Antibody mutations against a DUF3263 domain-containing protein

The antibody covers a short helix and its flanking loops on a DUF3263 domain-containing protein from Mycobacteriales, a surface of exposed backbone, small side chains, a tyrosine and scattered charges. All structures and binding outcomes here are computer predictions, not measurements.

Target: MTIETPHRLQTGHDQISSSQTASVASHQDLIAYALRWIDHGGGPAAEIYTRFSMTAQEYFTALATHLESDPPSHVHPSVVDRMKGVARKRLWLVS

Starting antibody Fv: VH: QVQLQESGPGLVAPSQSLSITCTVSGFSLTTYGVNWVRQPPGKGLEWLGMINFKGRTLYNSALKSRLSISKDNSKSQVFLKMNSLHTDDTARYYCARIRDTDMDYWGQGTTLTVSS VL: DIVLTQSPASLSASVGETVTITCRASGNIYGYLAWYQQKQGKSPQLLVYYASSLEDGVPSRFSGSGSGTQYSLKINSLQPDDFGSYYCQHSFDEPLTFGGGTKLEIK

Predicted complex (target, then binder):
Amino acid sequence: MTIETPHRLQTGHDQISSSQTASVASHQDLIAYALRWIDHGGGPAAEIYTRFSMTAQEYFTALATHLESDPPSHVHPSVVDRMKGVARKRLWLVS
Amino acid sequence: QVQLQESGPGLVAPSQSLSITCTVSGFSLTTYGVNWVRQPPGKGLEWLGMINFKGRTLYNSALKSRLSISKDNSKSQVFLKMNSLHTDDTARYYCARIRDTDMDYWGQGTTLTVSS
Amino acid sequence: DIVLTQSPASLSASVGETVTITCRASGNIYGYLAWYQQKQGKSPQLLVYYASSLEDGVPSRFSGSGSGTQYSLKINSLQPDDFGSYYCQHSFDEPLTFGGGTKLEIK
């Protein structure tokens, strides 16, 4: 069994596509990314920067703010709480 | 195909400024970011900073006060500027394309010697 | 800052041997680690990304593994072309630091 990553699934499939998604990120895009990386520390700062043009601090602040004010209705509340926990931990690391 | 090539002054006196140009081809700077990395003679690699597709920059905090990275998308060029040079800044300087998190293509590097 | 400590700093090995180089992180980097090879006089080249994914064109005798704070690069059946220096780099948090490198010499 290989170590699987969301990036490996994408890079094996389309490396250029990953870089070509350089549009302005919506709140849905930020949440989708957080769900994908929830068990992987919330995602690497380098990819957050090259994909969303946000620092880790900016991204996790925006994520935490959105989860508090308008949590996604299609996501179980316990998963939302886990995403908030990841964001809080990452914000401690950059503080 | 994808290529990066650094060009710089080669030899510079201490306290002067460095300007290195990375000219890229085979990809767009509006799609990919670029890292700058240096290597002093006989030593390891040191990350200097990056510029992303939007032109935002991140810098190595130890060097941040002396570094500036910028680009011109229409000329396919990325620029590294470093002020107040020391002899310790003697190194080979590389630019490299960032694919998400990793540097999949590197330039050949250009050597900077800081000497009086 | 996350510090990457590579070991050994240098090693000598014979053609056909299997070698393992390690990279230890001062904090969890969740597999966000790459390996680069630098042959003497040349630019670095990407070998492995996200700890274990092999870059296209890299021979299958190279493999990466690890998680958390401990990562390894293994080279099976060492070839003369494999000598040079090897660097790990993480991408989890700023700054994006490199390990100190491992110099591999062919005996």
């Amino acid at each position: 069994m290989t170590i699987e990553t969301p990036h490996r699934l994408q890079t094996g499939h389309d490396q250029i596509s990953s870089s070509q998604t350089a549009s302005v990120a919506s709140h849905q895009d930020l949440i989708a990314y957080a769900l994908r990386w929830i068990d992987h520390g919330g995602g690497p700062a380098a990819e957050i920067y090259t994909r969303f043009s946000m620092t880790a601090q900016e991204y996790f602040t925006a994520l935490a703010t959105h989860l508090e004010s308008d949590p996604p209705s299609h996501v179980h509340p316990s998963v939302v709480d886990r995403m908030k926990g990841v964001a809080r931990k990452r914000l401690w690391l950059v503080s | 195909q994808v290529q990066l090539q650094e060009s710089g002054p080669g030899l510079v006196a201490p306290s002067q400024s460095l300007s290195i140009t990375c000219t890229v081809s085979g990809f767009s700077l509006t799609t990919y970011g670029v890292n700058w990395v240096r290597q002093p003679p006989g030593k390891g690699l040191e990350w200097l900073g990056m510029i992303n597709f939007k032109g935002r920059t991140l810098y190595n905090s130890a060097l941040k006060s002396r570094l500036s990275i910028s680009k011109d998308n229409s000329k396919s060029q990325v620029f590294l500027k470093m002020n107040s040079l020391h002899t310790d800044d003697t190194a080979r300087y590389y630019c490299a394309r960032i694919r998400d998190t990793d540097m999949d293509y590197w330039g050949q590097g250009t050597t900077l010697t800081v000497s009086s | 800052d996350i510090v990457l400590t590579q070991s050994p700093a240098s090693l000598s090995a014979s053609v056909g041997e299997t070698v393992t180089i390690t990279c230890r992180a001062s904090g969890n980097i969740y597999g966000y680690l790459a390996w680069y090879q630098q042959k003497q006089g040349k630019s670095p080249q990407l070998l492995v990304y996200y700890a274990s994914s092999l870059e296209d064109g890299v021979p299958s005798r190279f493999s990466g593994s690890g998680s958390g704070t401990q990562y390894s690069l293994k080279i099976n059946s060492l070839q003369p072309d494999d000598f040079g220096s090897y660097y790990c780099q993480h991408s989890f948090d700023e700054p994006l630091t490199f390990g100190g490198g491992t110099k591999l010499e062919i005996k």

Numbering runs sequentially along each chain, without an antibody numbering scheme. The starting antibody is our first working design.

We need a binder at least as good as the working design, so does heavy Y32H with light Y49H clear that bar? No, it is predicted to fall short. Neither position holds the target steadily before or after. Elsewhere, light Y32 loses its hydrogen bond to the backbone of target H40 while other contacts form, so any effect is probably indirect.

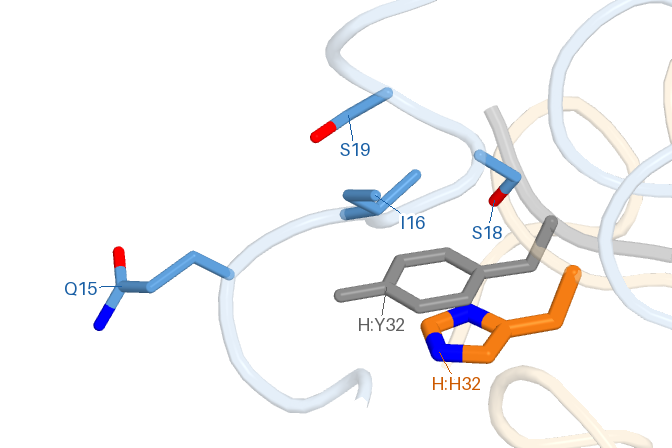
Heavy Y32H near target Q15, I16, S18 and S19, with the old side chain gray, the new one orange and the target's residues blue. The close-ups each come from a single predicted structure, whose polar contacts are dashed; a bond that most other predictions lack is treated as absent in the text.

Does heavy F53E with light Y32R/Y49D damage the interface? Yes, predicted binding suffers badly, and no reliable pose emerges. Heavy F53 rests against target T50, R51 and S53, and light Y32 against target H40, G43 and P44, while light Y49 has no steady partner. Charges may be poor substitutes for those packed rings.

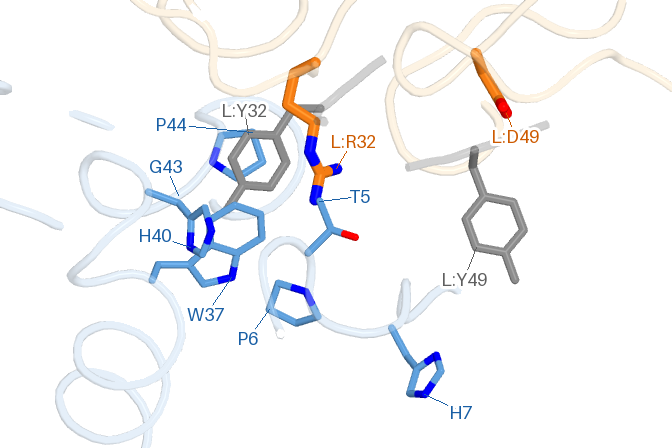
Light Y32R/Y49D with target T5, H40, G43 and P44.

Does heavy F53V with light F92M reduce affinity? Yes, predicted affinity drops sharply. Light F92 lies against target G41, R90 and L93, and its backbone hydrogen-bonds to target A45 and R90. The pose shifts and neither replacement keeps a steady contact, suggesting that greasiness alone cannot replace these two rings.

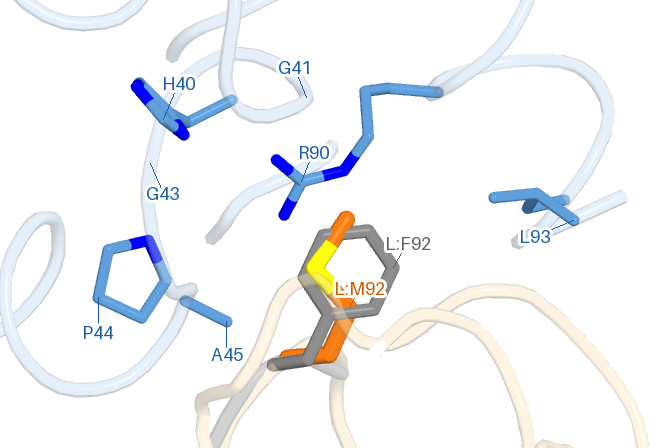
Light F92M with target G41, A45, R90 and L93.

Would ordering heavy R56L with light F92L give us a better binder? No, a much worse one is expected, with no trustworthy pose. Heavy R56, in CDR-H2, forms a salt bridge with target E58 and a hydrogen bond to the backbone of target S53. Leucine's side chain can make neither, and the light F92 ring disappears too.

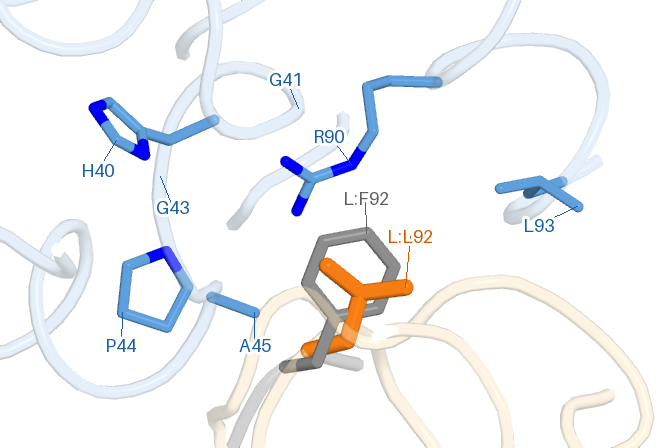
Light F92L with target A45, R90 and L93.

What should heavy K54D/I98L do to target engagement? The prediction is stronger engagement. Heavy K54 merely leans on target S53, whereas the shorter aspartate hydrogen-bonds to it. In CDR-H3, heavy L98 keeps isoleucine's contact with target T50 and adds target Y49. Either could help, and both carry forward into the working design.

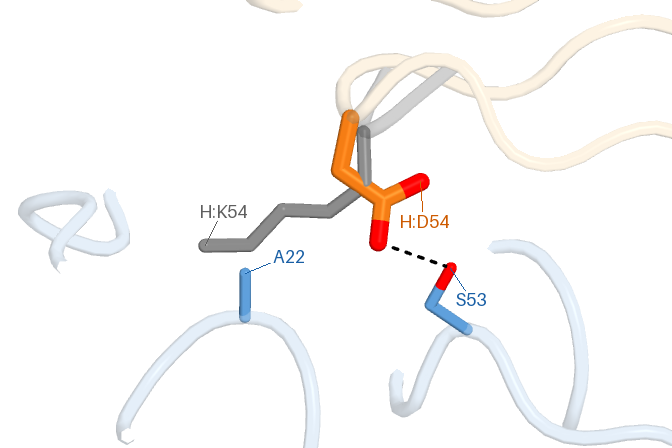
Heavy K54D with target A22 and S53, the old binder laid onto the new pose.

Would you call heavy T31S/N52Y a stronger or weaker binder? Much weaker, by prediction. Heavy N52 hydrogen-bonds to target S53 and the backbone of target Y49. Tyrosine still packs against target Y49 but loses those bonds, probably being too bulky for the spot. Heavy S31 only grazes target H13, where threonine packs.

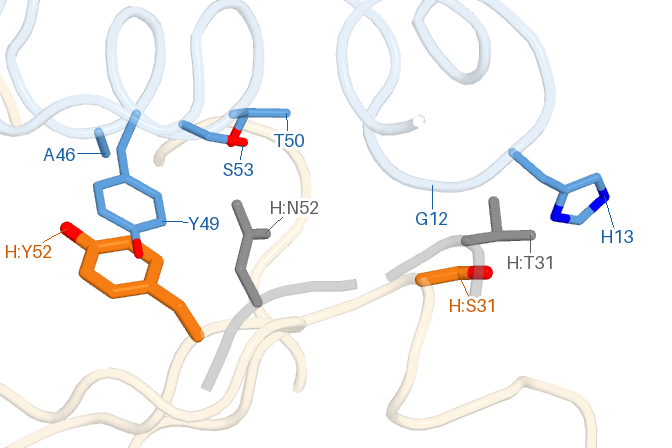
Heavy N52Y and T31S with target H13, Y49 and S53.

Does heavy N52Y/R56K with light S91G at least match the working design? No, it is computed to fall short. Heavy Y52 again trades hydrogen bonds for packing, and heavy K56, though still positive, loses the bridge to target E58. Light G91 gives up serine's backbone bonds to target A45 and A46, perhaps through added flexibility. Any of these losses could matter.

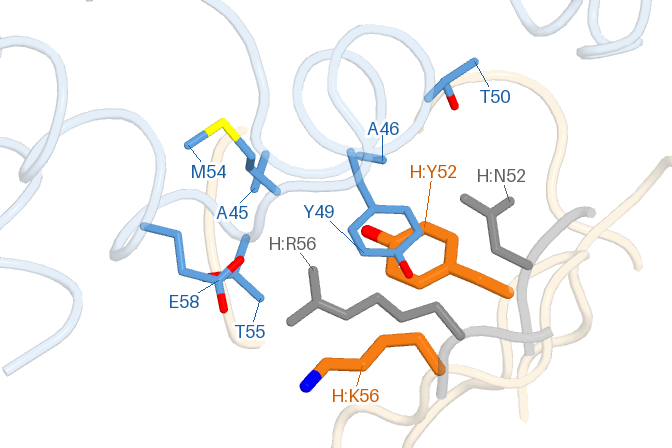
Heavy N52Y/R56K with target A46, Y49 and E58.

Is heavy F53N/D54E harmful to the interface? Yes, modelled binding suffers greatly. Yet heavy 53 skims target T50 before and after, and heavy E54 keeps the hydrogen bond to target S53. Heavy D100 does lose its backbone bond to target T50, but the contacts hardly explain so large a drop.

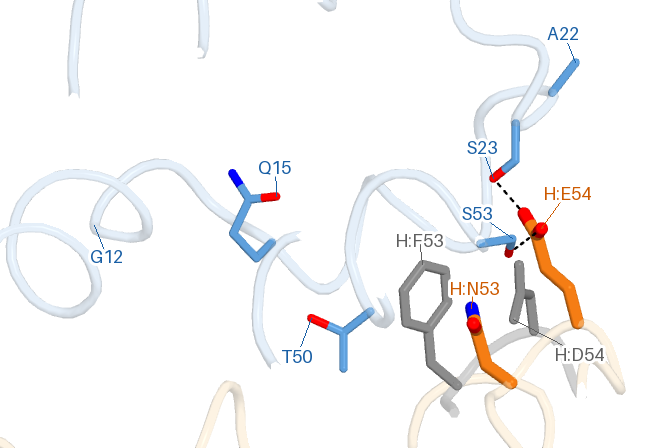
Heavy F53N/D54E with target T50 and S53.

Does heavy F53Y/T57A lower affinity? No, it raises predicted affinity. Heavy Y53 settles against target S53, where phenylalanine only brushes target T50, and heavy 57 stays at the fringe of target Y49. Heavy L58 and light E94 also pick up target T55. Better seating of CDR-H2 may be the reason, and both mutations join the working design.

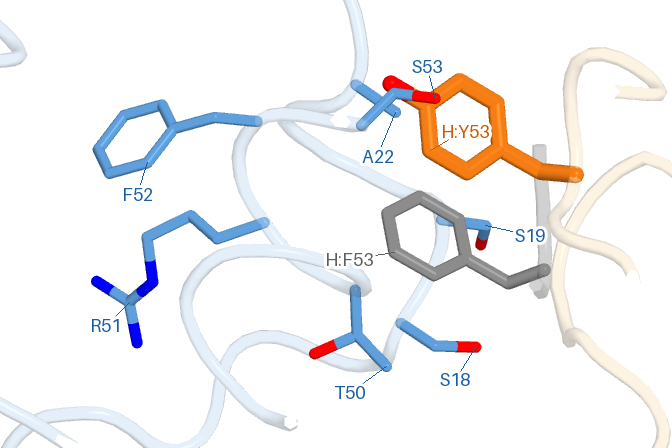
Heavy F53Y with target T50, R51 and S53.

Would ordering heavy T31S/Y53F buy us anything? No, an equivalent binder is expected. The pose shifts, but either ring packs against target S53, and heavy S31 gains only a glancing contact with target Q15. The tyrosine hydroxyl therefore seems dispensable. The working design stays unchanged.

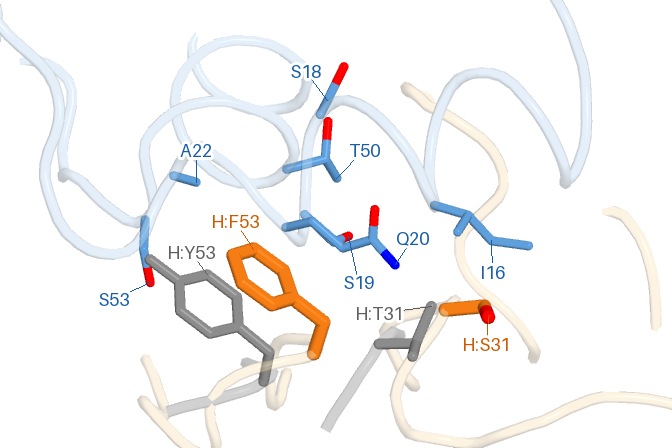
Heavy Y53F and T31S with target S18, T50 and S53.

What follows for engagement from heavy T30P with light Y30S? Weaker engagement is predicted. Light Y30, in CDR-L1, covers target H40 and G41, which serine scarcely reaches. Heavy 30 goes from no steady contact to skimming target T21. The lost ring is a plausible cause, though proline could also distort its loop.

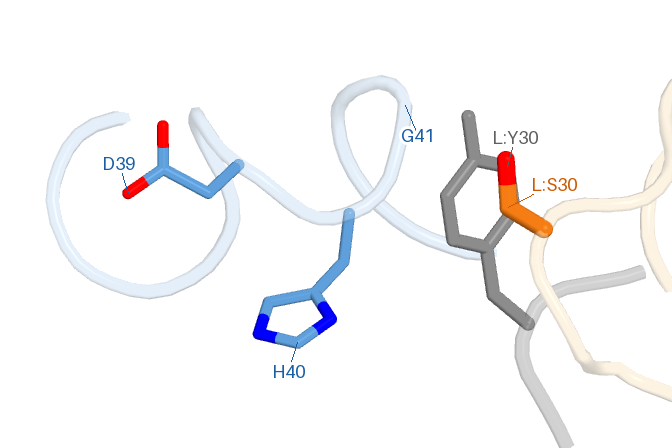
Light Y30S with target D39, H40 and G41.

Is heavy T101S with light D93G/E94I a stronger or weaker binder? Stronger, as modelled. Locally, contacts shrink: heavy S101 keeps target A46 and E47 but releases target P44, light G93 forfeits the salt bridge to target R90, and light I94 lets go of target T55 and A56. Meanwhile, heavy D102 gains a salt bridge to target R8, and the backbone of heavy R99 bonds to that same arginine despite their like charges. This new CDR-H3 grip may outweigh the losses. All three mutations enter the working design.

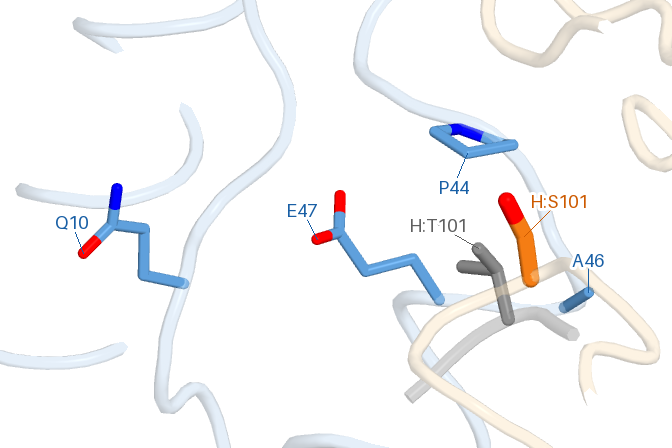
Heavy T101S with target P44, A46 and E47.

Does heavy R56E with light Y32L/L96F meet the standard of the working design? No, it falls far short in the prediction, without a dependable pose. Glutamate at heavy 56 would face target E58, turning attraction into repulsion. Leucine lacks the ring that light Y32 spreads over target W37, H40, G43 and P44. Light L96 has little contact to lose, just grazing target A46.

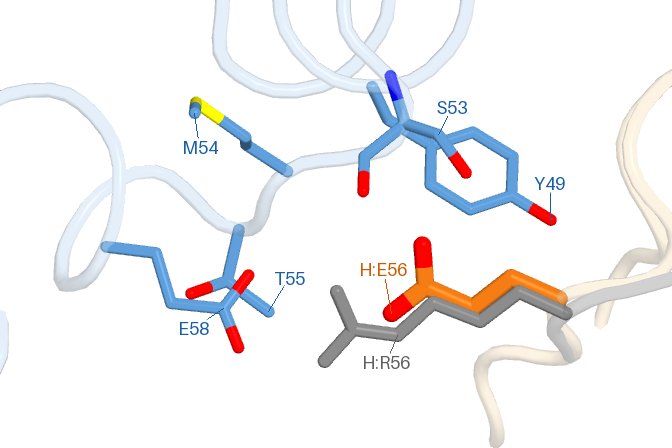
Heavy R56E with target Y49, S53 and E58, the variant laid onto the earlier design's pose.

Does heavy N52Y with light Y30T hurt the interface? Yes, computed binding suffers severely, and the pose becomes uncertain. The mutations remove the heavy asparagine that bonds to the backbone of target Y49, and the light tyrosine that covers target H40 and G41 and now hydrogen-bonds to target K89. Both losses probably count.

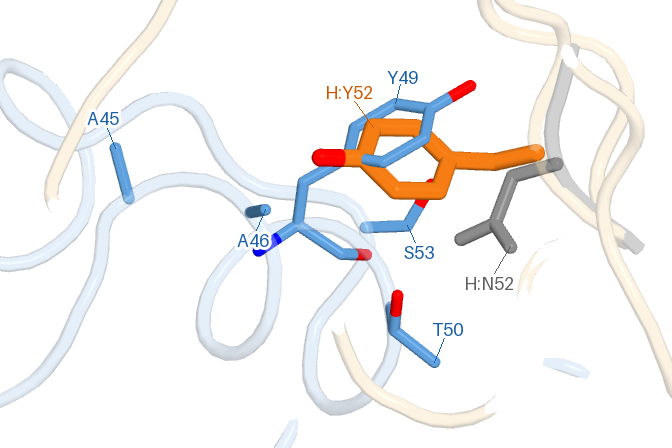
Heavy N52Y with target Y49, T50 and S53, the variant laid onto the earlier design's pose.

Does heavy R56D with light Y32F/F92R cost affinity? Yes, predicted affinity falls steeply, and the antibody docks differently. Heavy 56 leaves target E58 for target R36 and R51, light 32 leaves target H40 for target A45, A56 and V94, and light 92 leaves target R90 and L93 for target Y49. These new contacts apparently cannot replace the old anchors.

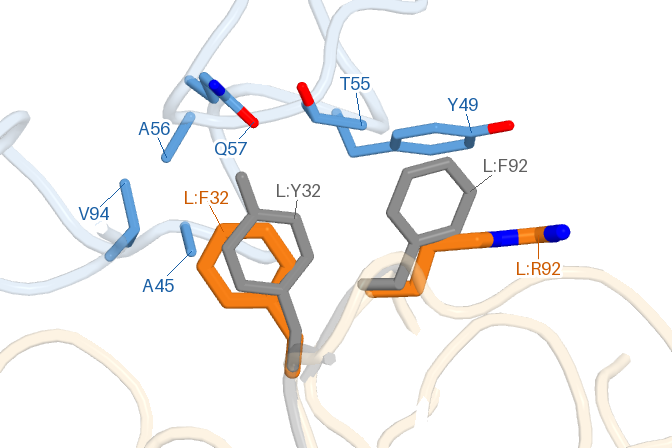
Light Y32F/F92R with target A45, Y49, A56 and V94, the old binder laid onto the new pose.

The best design overall carries heavy F53Y/K54D/T57A/I98L/T101S and light D93G/E94I. It is predicted to bind far better than the starting antibody, with a confidently modelled interface.

Final sequence: VH: QVQLQESGPGLVAPSQSLSITCTVSGFSLTTYGVNWVRQPPGKGLEWLGMINYDGRALYNSALKSRLSISKDNSKSQVFLKMNSLHTDDTARYYCARLRDSDMDYWGQGTTLTVSS VL: DIVLTQSPASLSASVGETVTITCRASGNIYGYLAWYQQKQGKSPQLLVYYASSLEDGVPSRFSGSGSGTQYSLKINSLQPDDFGSYYCQHSFGIPLTFGGGTKLEIK

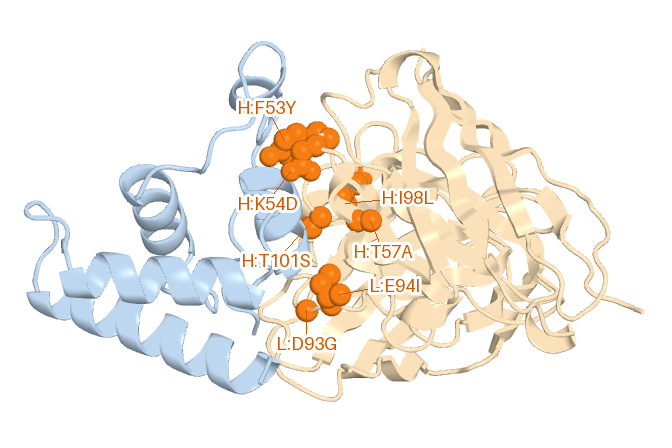
The final complex, with the target pale blue, the binder pale orange and side chains that differ from the start as orange spheres.

So what does this target want? Since mutations always come in groups, each position's role is an inference. The predictions favor surrounding target Y49 with hydrophobic heavy M50, L58 and L98, while a compact asparagine at heavy 52 bonds to its backbone. They favor an aromatic ring at heavy 53, aspartate at heavy 54 for target S53, arginine at heavy 56 for target E58, and acidic heavy D100 and D102 beside target R8.

On the light chain, they favor tyrosines at 30 and 32 around target H40, serine at 91 with its backbone bonded to target A45 and A46, and phenylalanine at 92 against target R90 and L93. The salt bridge from light 93 appears expendable. They argue against tyrosine at heavy 52, against replacing heavy R56, even with lysine, and against trading the contacting rings for nonaromatic side chains.